Scientist: The target is a bacterial OmpR/PhoB-type domain-containing protein, with this sequence: MAQETSLQLADLRLDLIRRRVERGSQRIDLTAKEFALLEMLLRRQGEVLPKSLIASQVWDMNFDSDTNVIEVAIRRLRLKIDDDFPNKLIHTVRGMGYVLEERQA

The starting design is a 72-residue minibinder: SYLFNREMFEENGFLDVLVVIYSVLRRRGIEVSADELERLTDKAYRELRAFVDANPGEFDLEEFIREFLARQ

Predicted starting complex, target first:
Amino acid sequence: MAQETSLQLADLRLDLIRRRVERGSQRIDLTAKEFALLEMLLRRQGEVLPKSLIASQVWDMNFDSDTNVIEVAIRRLRLKIDDDFPNKLIHTVRGMGYVLEERQA
Amino acid sequence: SYLFNREMFEENGFLDVLVVIYSVLRRRGIEVSADELERLTDKAYRELRAFVDANPGEFDLEEFIREFLARQ
């Protein structure tokens, strides 16, 4: 069985062994939960993930109808990995959830 | 109660505060928008960082958050 050492999309690289994240040449400091959120998004890149799925997998929580925690968490992750970069990777799919993928402007 | 310390604050940070604020508000039946939740969390996080920097040792994070929310 091949062992993964990193996950990647465009210039975003997540090092699973060292628990490090880089966007282009910039090292991005993430907390444990932020890292787990980004890891899930990278492992399922291209897949639109509902907020409830993100909550259950990252926080082991059940938010039946209230997903404001996930909205805030995604916004904070965007501040670190997207906002200062022209090529945005985290995308909102209205009414469905979030997807990590490369898109052309 | 939720015993917390500097190491836990540095390891988990903002998103721990976010979840605790959400949990306290939910138990009180208070709904807030994502914008307001983020605003409260950001403010609480800054106050908590100052508190943790000044007070080594363990403390009750949930009690800290309840007192913070009472001042809002």

Where do they meet?

Colleague: The binder's second and third helices lie against a mostly helical site. There the target offers nonpolar Trp59, Met61, Phe63, Val69, Val72 and Ala73, alongside charged residues such as Lys33, Arg75 and Arg76. All structures and binding effects here, however plausible, are computed rather than measured.

Scientist: What does Ala34→Met in the binder's third helix do?

Colleague: It is predicted to be very damaging. Ala34 rests against the target's Asn68 and Glu71, while the methionine design has no reliable placement on the target. A long side chain probably lacks room there.

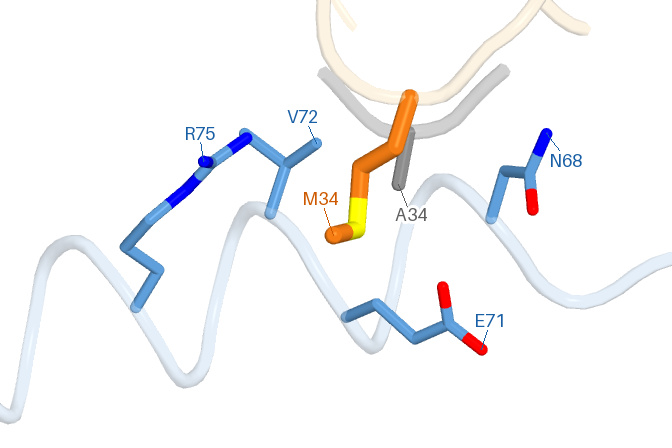
Ala34→Met near target Asn68, Glu71, Val72 and Arg75, with the old side chain gray, the new one orange and target residues blue. These views use one predicted model apiece and draw its polar contacts as dashes; only those that persist from model to model count as bonds in the text.

Scientist: And Ser33→Tyr, in the loop just before?

Colleague: Predicted binding is reduced. Ser33 only grazes the target's Asn68, and with tyrosine the binder's position becomes uncertain. So faint a starting contact doesn't explain the loss.

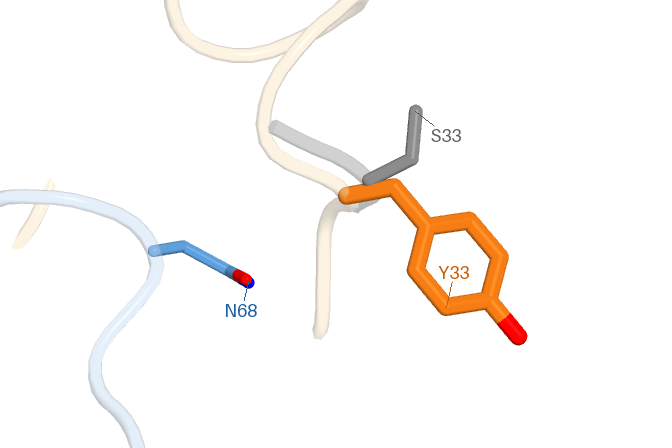
Ser33→Tyr beside target Asn68.

Scientist: How does Glu38→Lys fare, in the third helix?

Colleague: The modelled interaction gets much weaker. Glu38 lies against the target's Val72 and forms salt bridges with its Arg75 and Arg76. Lysine puts a positive charge beside those arginines, and the likely repulsion may be why no dependable complex emerges.

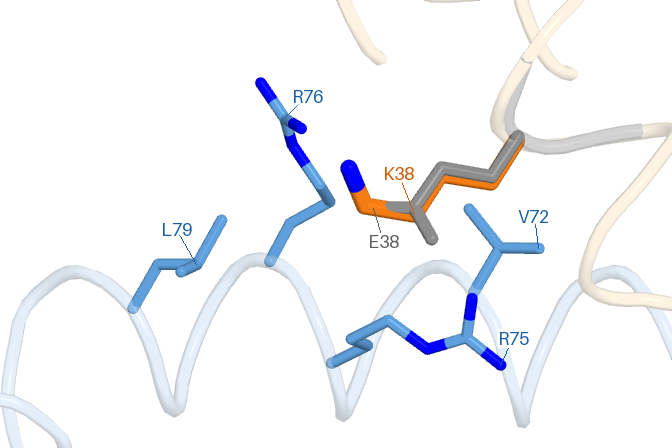
Glu38→Lys overlaid on the earlier design's pose, with target Val72, Arg75, Arg76 and Leu79.

Scientist: What about Ala34→Tyr?

Colleague: The modelled interface deteriorates sharply, leaving no trustworthy arrangement. Like methionine, tyrosine is far larger than alanine, which suggests that the close approach to the target's Asn68 and Glu71 needs a small residue.

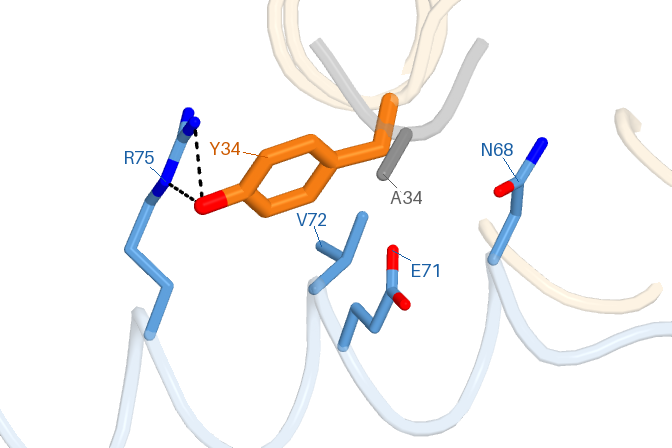
Ala34→Tyr near target Asn68, Glu71, Val72 and Arg75.

Scientist: What happens with Val19→Ile in the second helix?

Colleague: It is predicted to be tolerated, with about the same result. Isoleucine keeps valine's contacts with the target's Trp59 and Met61 and also reaches Val69. Both branched, nonpolar side chains seem to suit this patch, and the working design keeps valine.

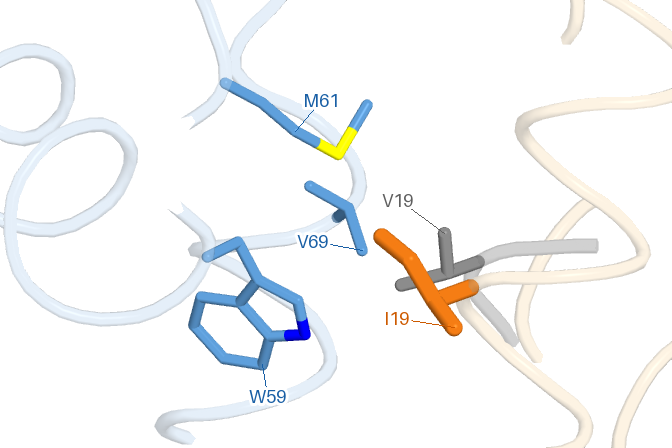
Val19→Ile with target Trp59, Met61 and Val69.

Scientist: And Glu38→Arg?

Colleague: Predicted binding is greatly reduced, and the binder has no clear placement. Arginine cannot replace glutamate's salt bridges to the target's Arg75 and Arg76. Together with the lysine result, this points to charge as the problem.

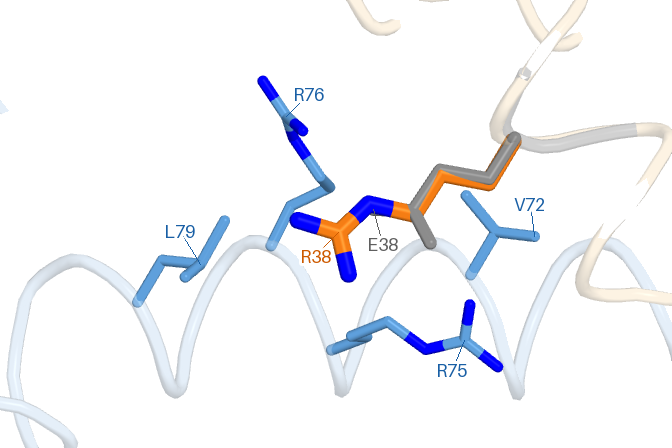
Glu38→Arg superimposed on the earlier design's pose, with target Val72, Arg75, Arg76 and Leu79.

Scientist: What does Phe14→Gln do in the second helix?

Colleague: That mutation is predicted to be highly damaging. Phe14 lies against the target's Arg76, and an aromatic ring can pair well with arginine's flat, charged end. Glutamine lacks that broad nonpolar face, which may be why its complex is poorly defined.

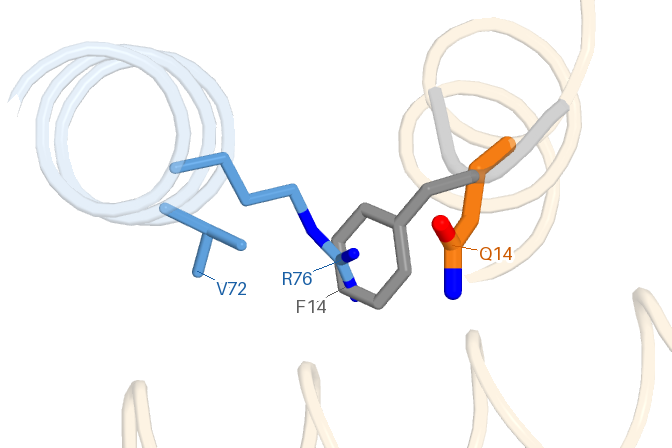
Phe14→Gln near target Val72 and Arg76.

Scientist: How about Phe14→Lys?

Colleague: The modelled interaction becomes far weaker, without a credible docked structure. Lysine removes the ring and would bring positive charge near the target's Arg76. Neutral glutamine fares badly too, so repulsion is unlikely to be the whole explanation.

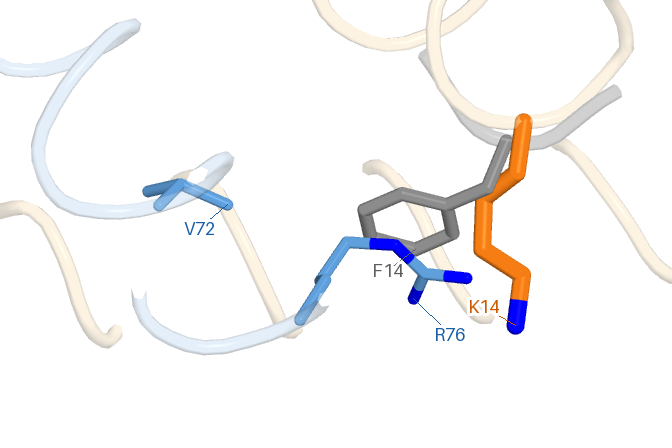
Phe14→Lys near target Val72 and Arg76.

Scientist: What comes of Arg26→Ile, further along that helix?

Colleague: Predicted binding is essentially unchanged. Arg26 just brushes the target's Asn62 and Phe63, and isoleucine makes no lasting contact. The position seems to contribute little in this design, and arginine stays.

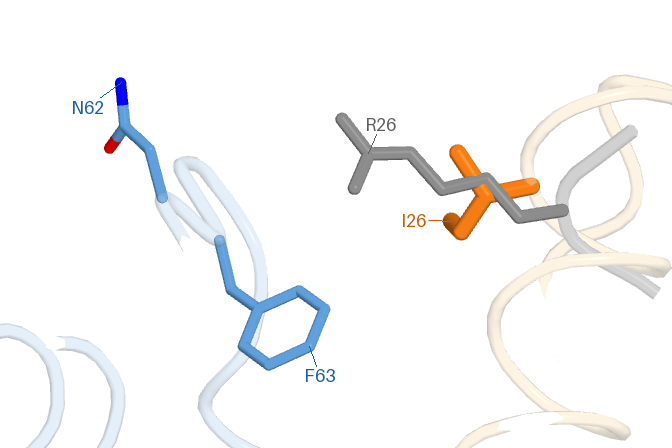
Arg26→Ile near target Asn62 and Phe63.

Scientist: And Phe14→Leu?

Colleague: The modelled interface deteriorates, though less than with glutamine or lysine. The binder's placement is again uncertain. Leucine's nonpolar character may partly substitute for the ring against the target's Arg76, but it offers no flat aromatic surface.

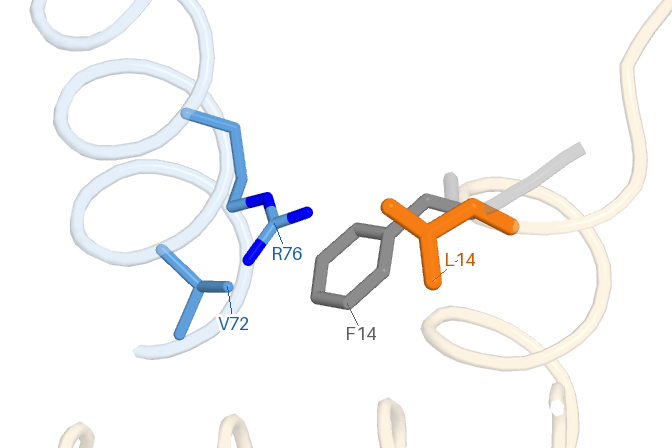
Phe14→Leu near target Val72 and Arg76.

Scientist: What is the effect of Leu37→Glu in the third helix?

Colleague: Predicted binding is reduced drastically. Leu37 nestles against the target's Asn68, Val69 and Val72, whereas the glutamate design has no convincing fit. Burying a charge against valines is probably costly, since they cannot replace the water it gives up.

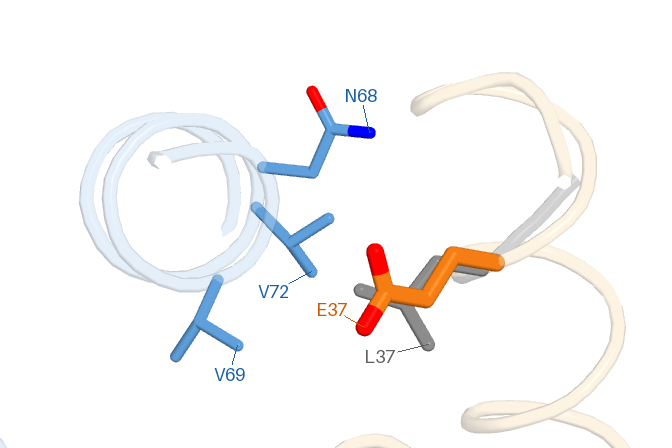
Leu37→Glu laid over the earlier design's pose, with target Asn68, Val69 and Val72.

Scientist: How does Phe14→Val compare?

Colleague: It is predicted to be damaging, and where the binder sits is unclear. Valine is probably too short to cover the target's Arg76 as the ring does. At this position the nonpolar replacements lose less than the polar ones, but none matches phenylalanine.

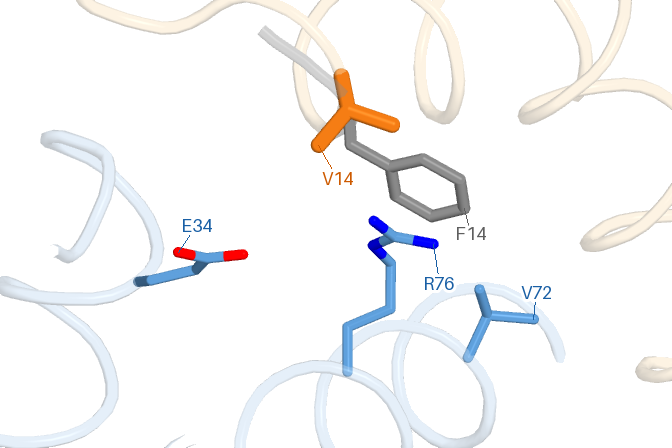
Phe14→Val near target Glu34, Val72 and Arg76.

Scientist: What about Ser23→Phe in the second helix?

Colleague: The modelled interface improves. Ser23 has no consistent contact with the target, while phenylalanine reaches its Met61 and Phe63. The ring appears to extend the nonpolar interface onto this target loop. Phe23 enters the working design.

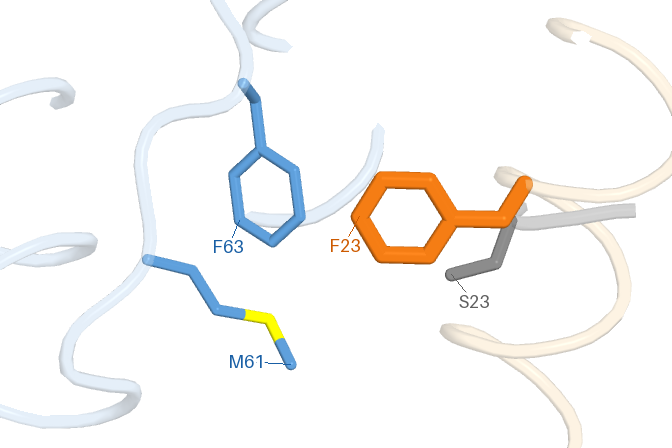
Ser23→Phe with target Met61 and Phe63.

Scientist: And Asn12→Asp, in the loop before that helix?

Colleague: It is predicted to be advantageous. Asn12 only skims the target's Thr31, Ala32 and Lys33. Aspartate hydrogen-bonds to Thr31 and the backbone of Lys33, and rests against that lysine. A carboxylate is a good acceptor for hydroxyl and backbone NH groups, which likely explains the gain.

Elsewhere, the binder's Leu37 loses contact with Val72, and its Glu38 loses the salt bridge to Arg76. Even so, Asp12 is carried forward with Phe23.

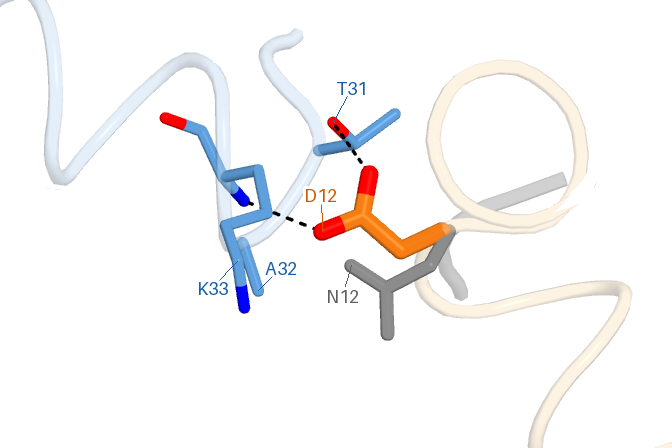
Asn12→Asp with target Thr31, Ala32 and Lys33.

Scientist: What does Tyr22→Leu do in the second helix?

Colleague: The modelled interaction gets much weaker. Leucine still touches the target's Phe63, Asp66 and Val69, but it cannot make the hydrogen bond that Tyr22 makes to the Phe63 backbone in the working design. That bond probably matters, although the mutation removes the ring as well as the hydroxyl.

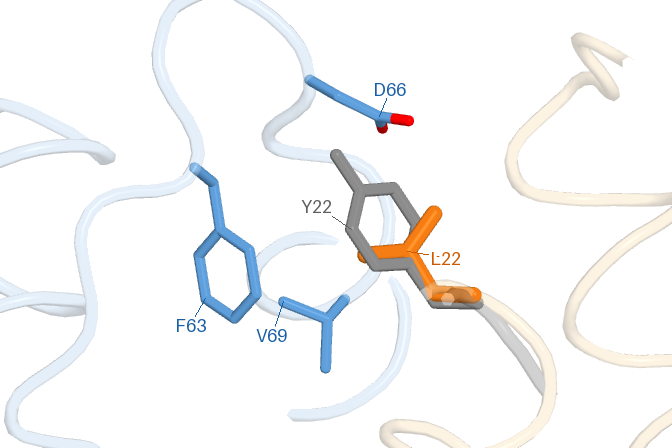
Tyr22→Leu with target Phe63, Asp66 and Val69.

Scientist: What happens with Asp12→His?

Colleague: Predicted binding is reduced. Histidine hardly reaches the target's Thr31, and the hydrogen bonds to Thr31 and Lys33 disappear. The binder's Leu15, Val19 and Leu37 gain contact with the target's Glu34, Trp59 and Val72, respectively, but that apparently doesn't compensate. As with asparagine, the missing carboxylate is the likely reason, and Asp12 stays.

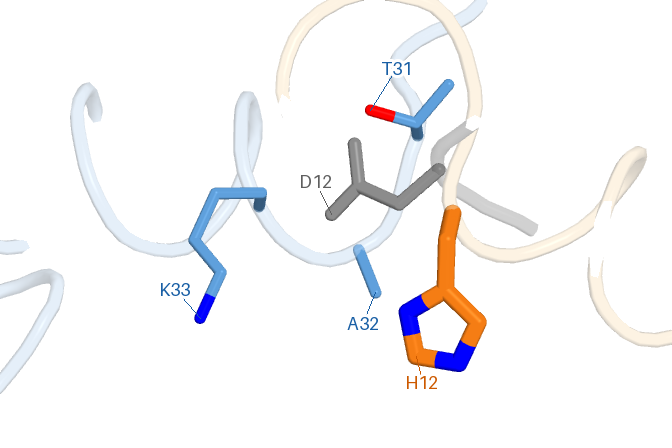
Asp12→His near target Thr31, Ala32 and Lys33.

Scientist: And Leu15→Met in the second helix?

Colleague: The modelled interaction gets stronger. Leu15 touches the target's Lys33, Trp59 and Ala73. Methionine keeps Lys33 and Ala73, gives up Trp59 and adds Glu34 and Arg76, while the binder's Leu37 regains Val72. A longer, flexible chain may fit better along the carbon stems of those charged residues. Met15 joins the working design.

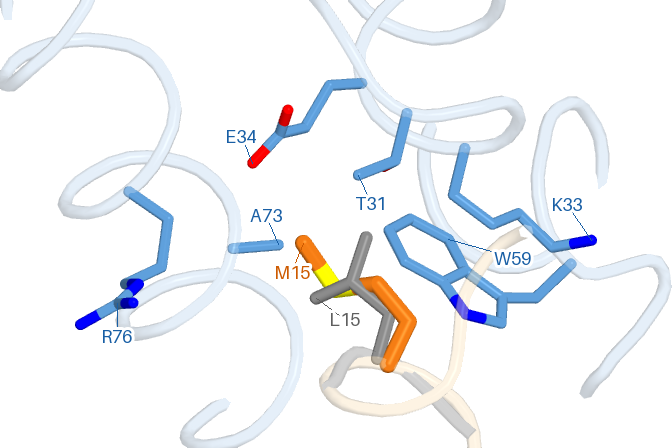
Leu15→Met with target Thr31, Lys33, Glu34, Trp59, Ala73 and Arg76.

Scientist: How does Glu11→Gln fare in the first helix?

Colleague: It is predicted to be tolerated, with no clear gain or loss. Glu11 rests on the target's Ala32, while Gln11 forms a backbone-to-backbone hydrogen bond with it. The side chain's charge seems unimportant here, and glutamate remains.

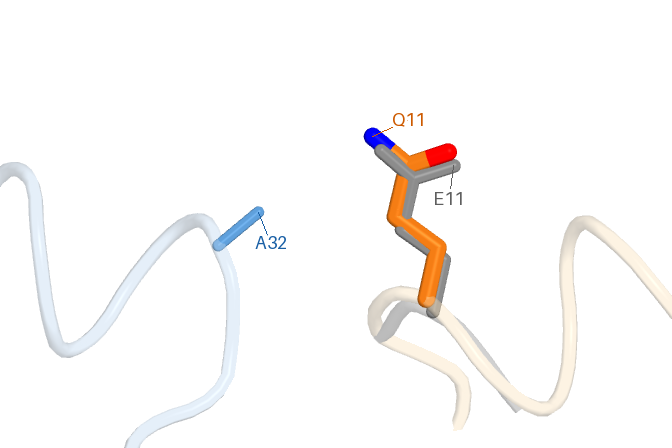
Glu11→Gln beside target Ala32.

Scientist: Which design is best overall?

Colleague: The one combining Ser23→Phe, Asn12→Asp and Leu15→Met. Its predicted binding is greatly improved over the start, and its interface is modelled with confidence. Its sequence is: SYLFNREMFEEDGFMDVLVVIYFVLRRRGIEVSADELERLTDKAYRELRAFVDANPGEFDLEEFIREFLARQ

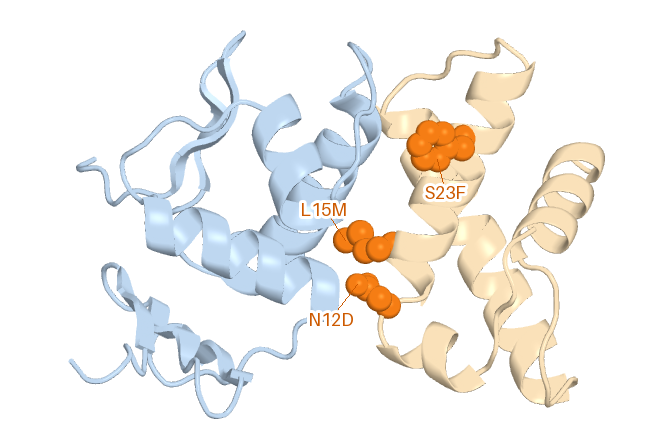
The whole final complex, with the target pale blue, the binder pale orange and side chains that differ from the start as orange spheres.

Scientist: So what does this target want from a binder?

Colleague: The predictions favor a nonpolar center with acidic residues at its edges. On the binder's second helix, they favor aromatic Phe14 against the target's Val72 and Arg76, flexible Met15 by Ala73, and valine or isoleucine at 19 against Met61. Tyr22 supplies a ring and a hydrogen bond to the Phe63 backbone, and Phe23 covers Met61 and Phe63. The binder's Leu37 and the untested Leu18 cover the target's Val69 and Val72.

At one edge, the binder's Asp12 hydrogen-bonds to Thr31 and the Lys33 backbone. At the other, its Glu38 pairs with both Arg75 and Arg76 in the final model, supported by Asp35 and Asp42, which are also untested. Binder positions 11 and 26 look more forgiving, although Arg26 forms a salt bridge with the target's Asp64 in the final model.

The predictions argue against bulk at binder positions 33 and 34, positive charge at 38, a buried acid at 37, histidine at 12, and giving up the aromatic side chains at 14 and 22.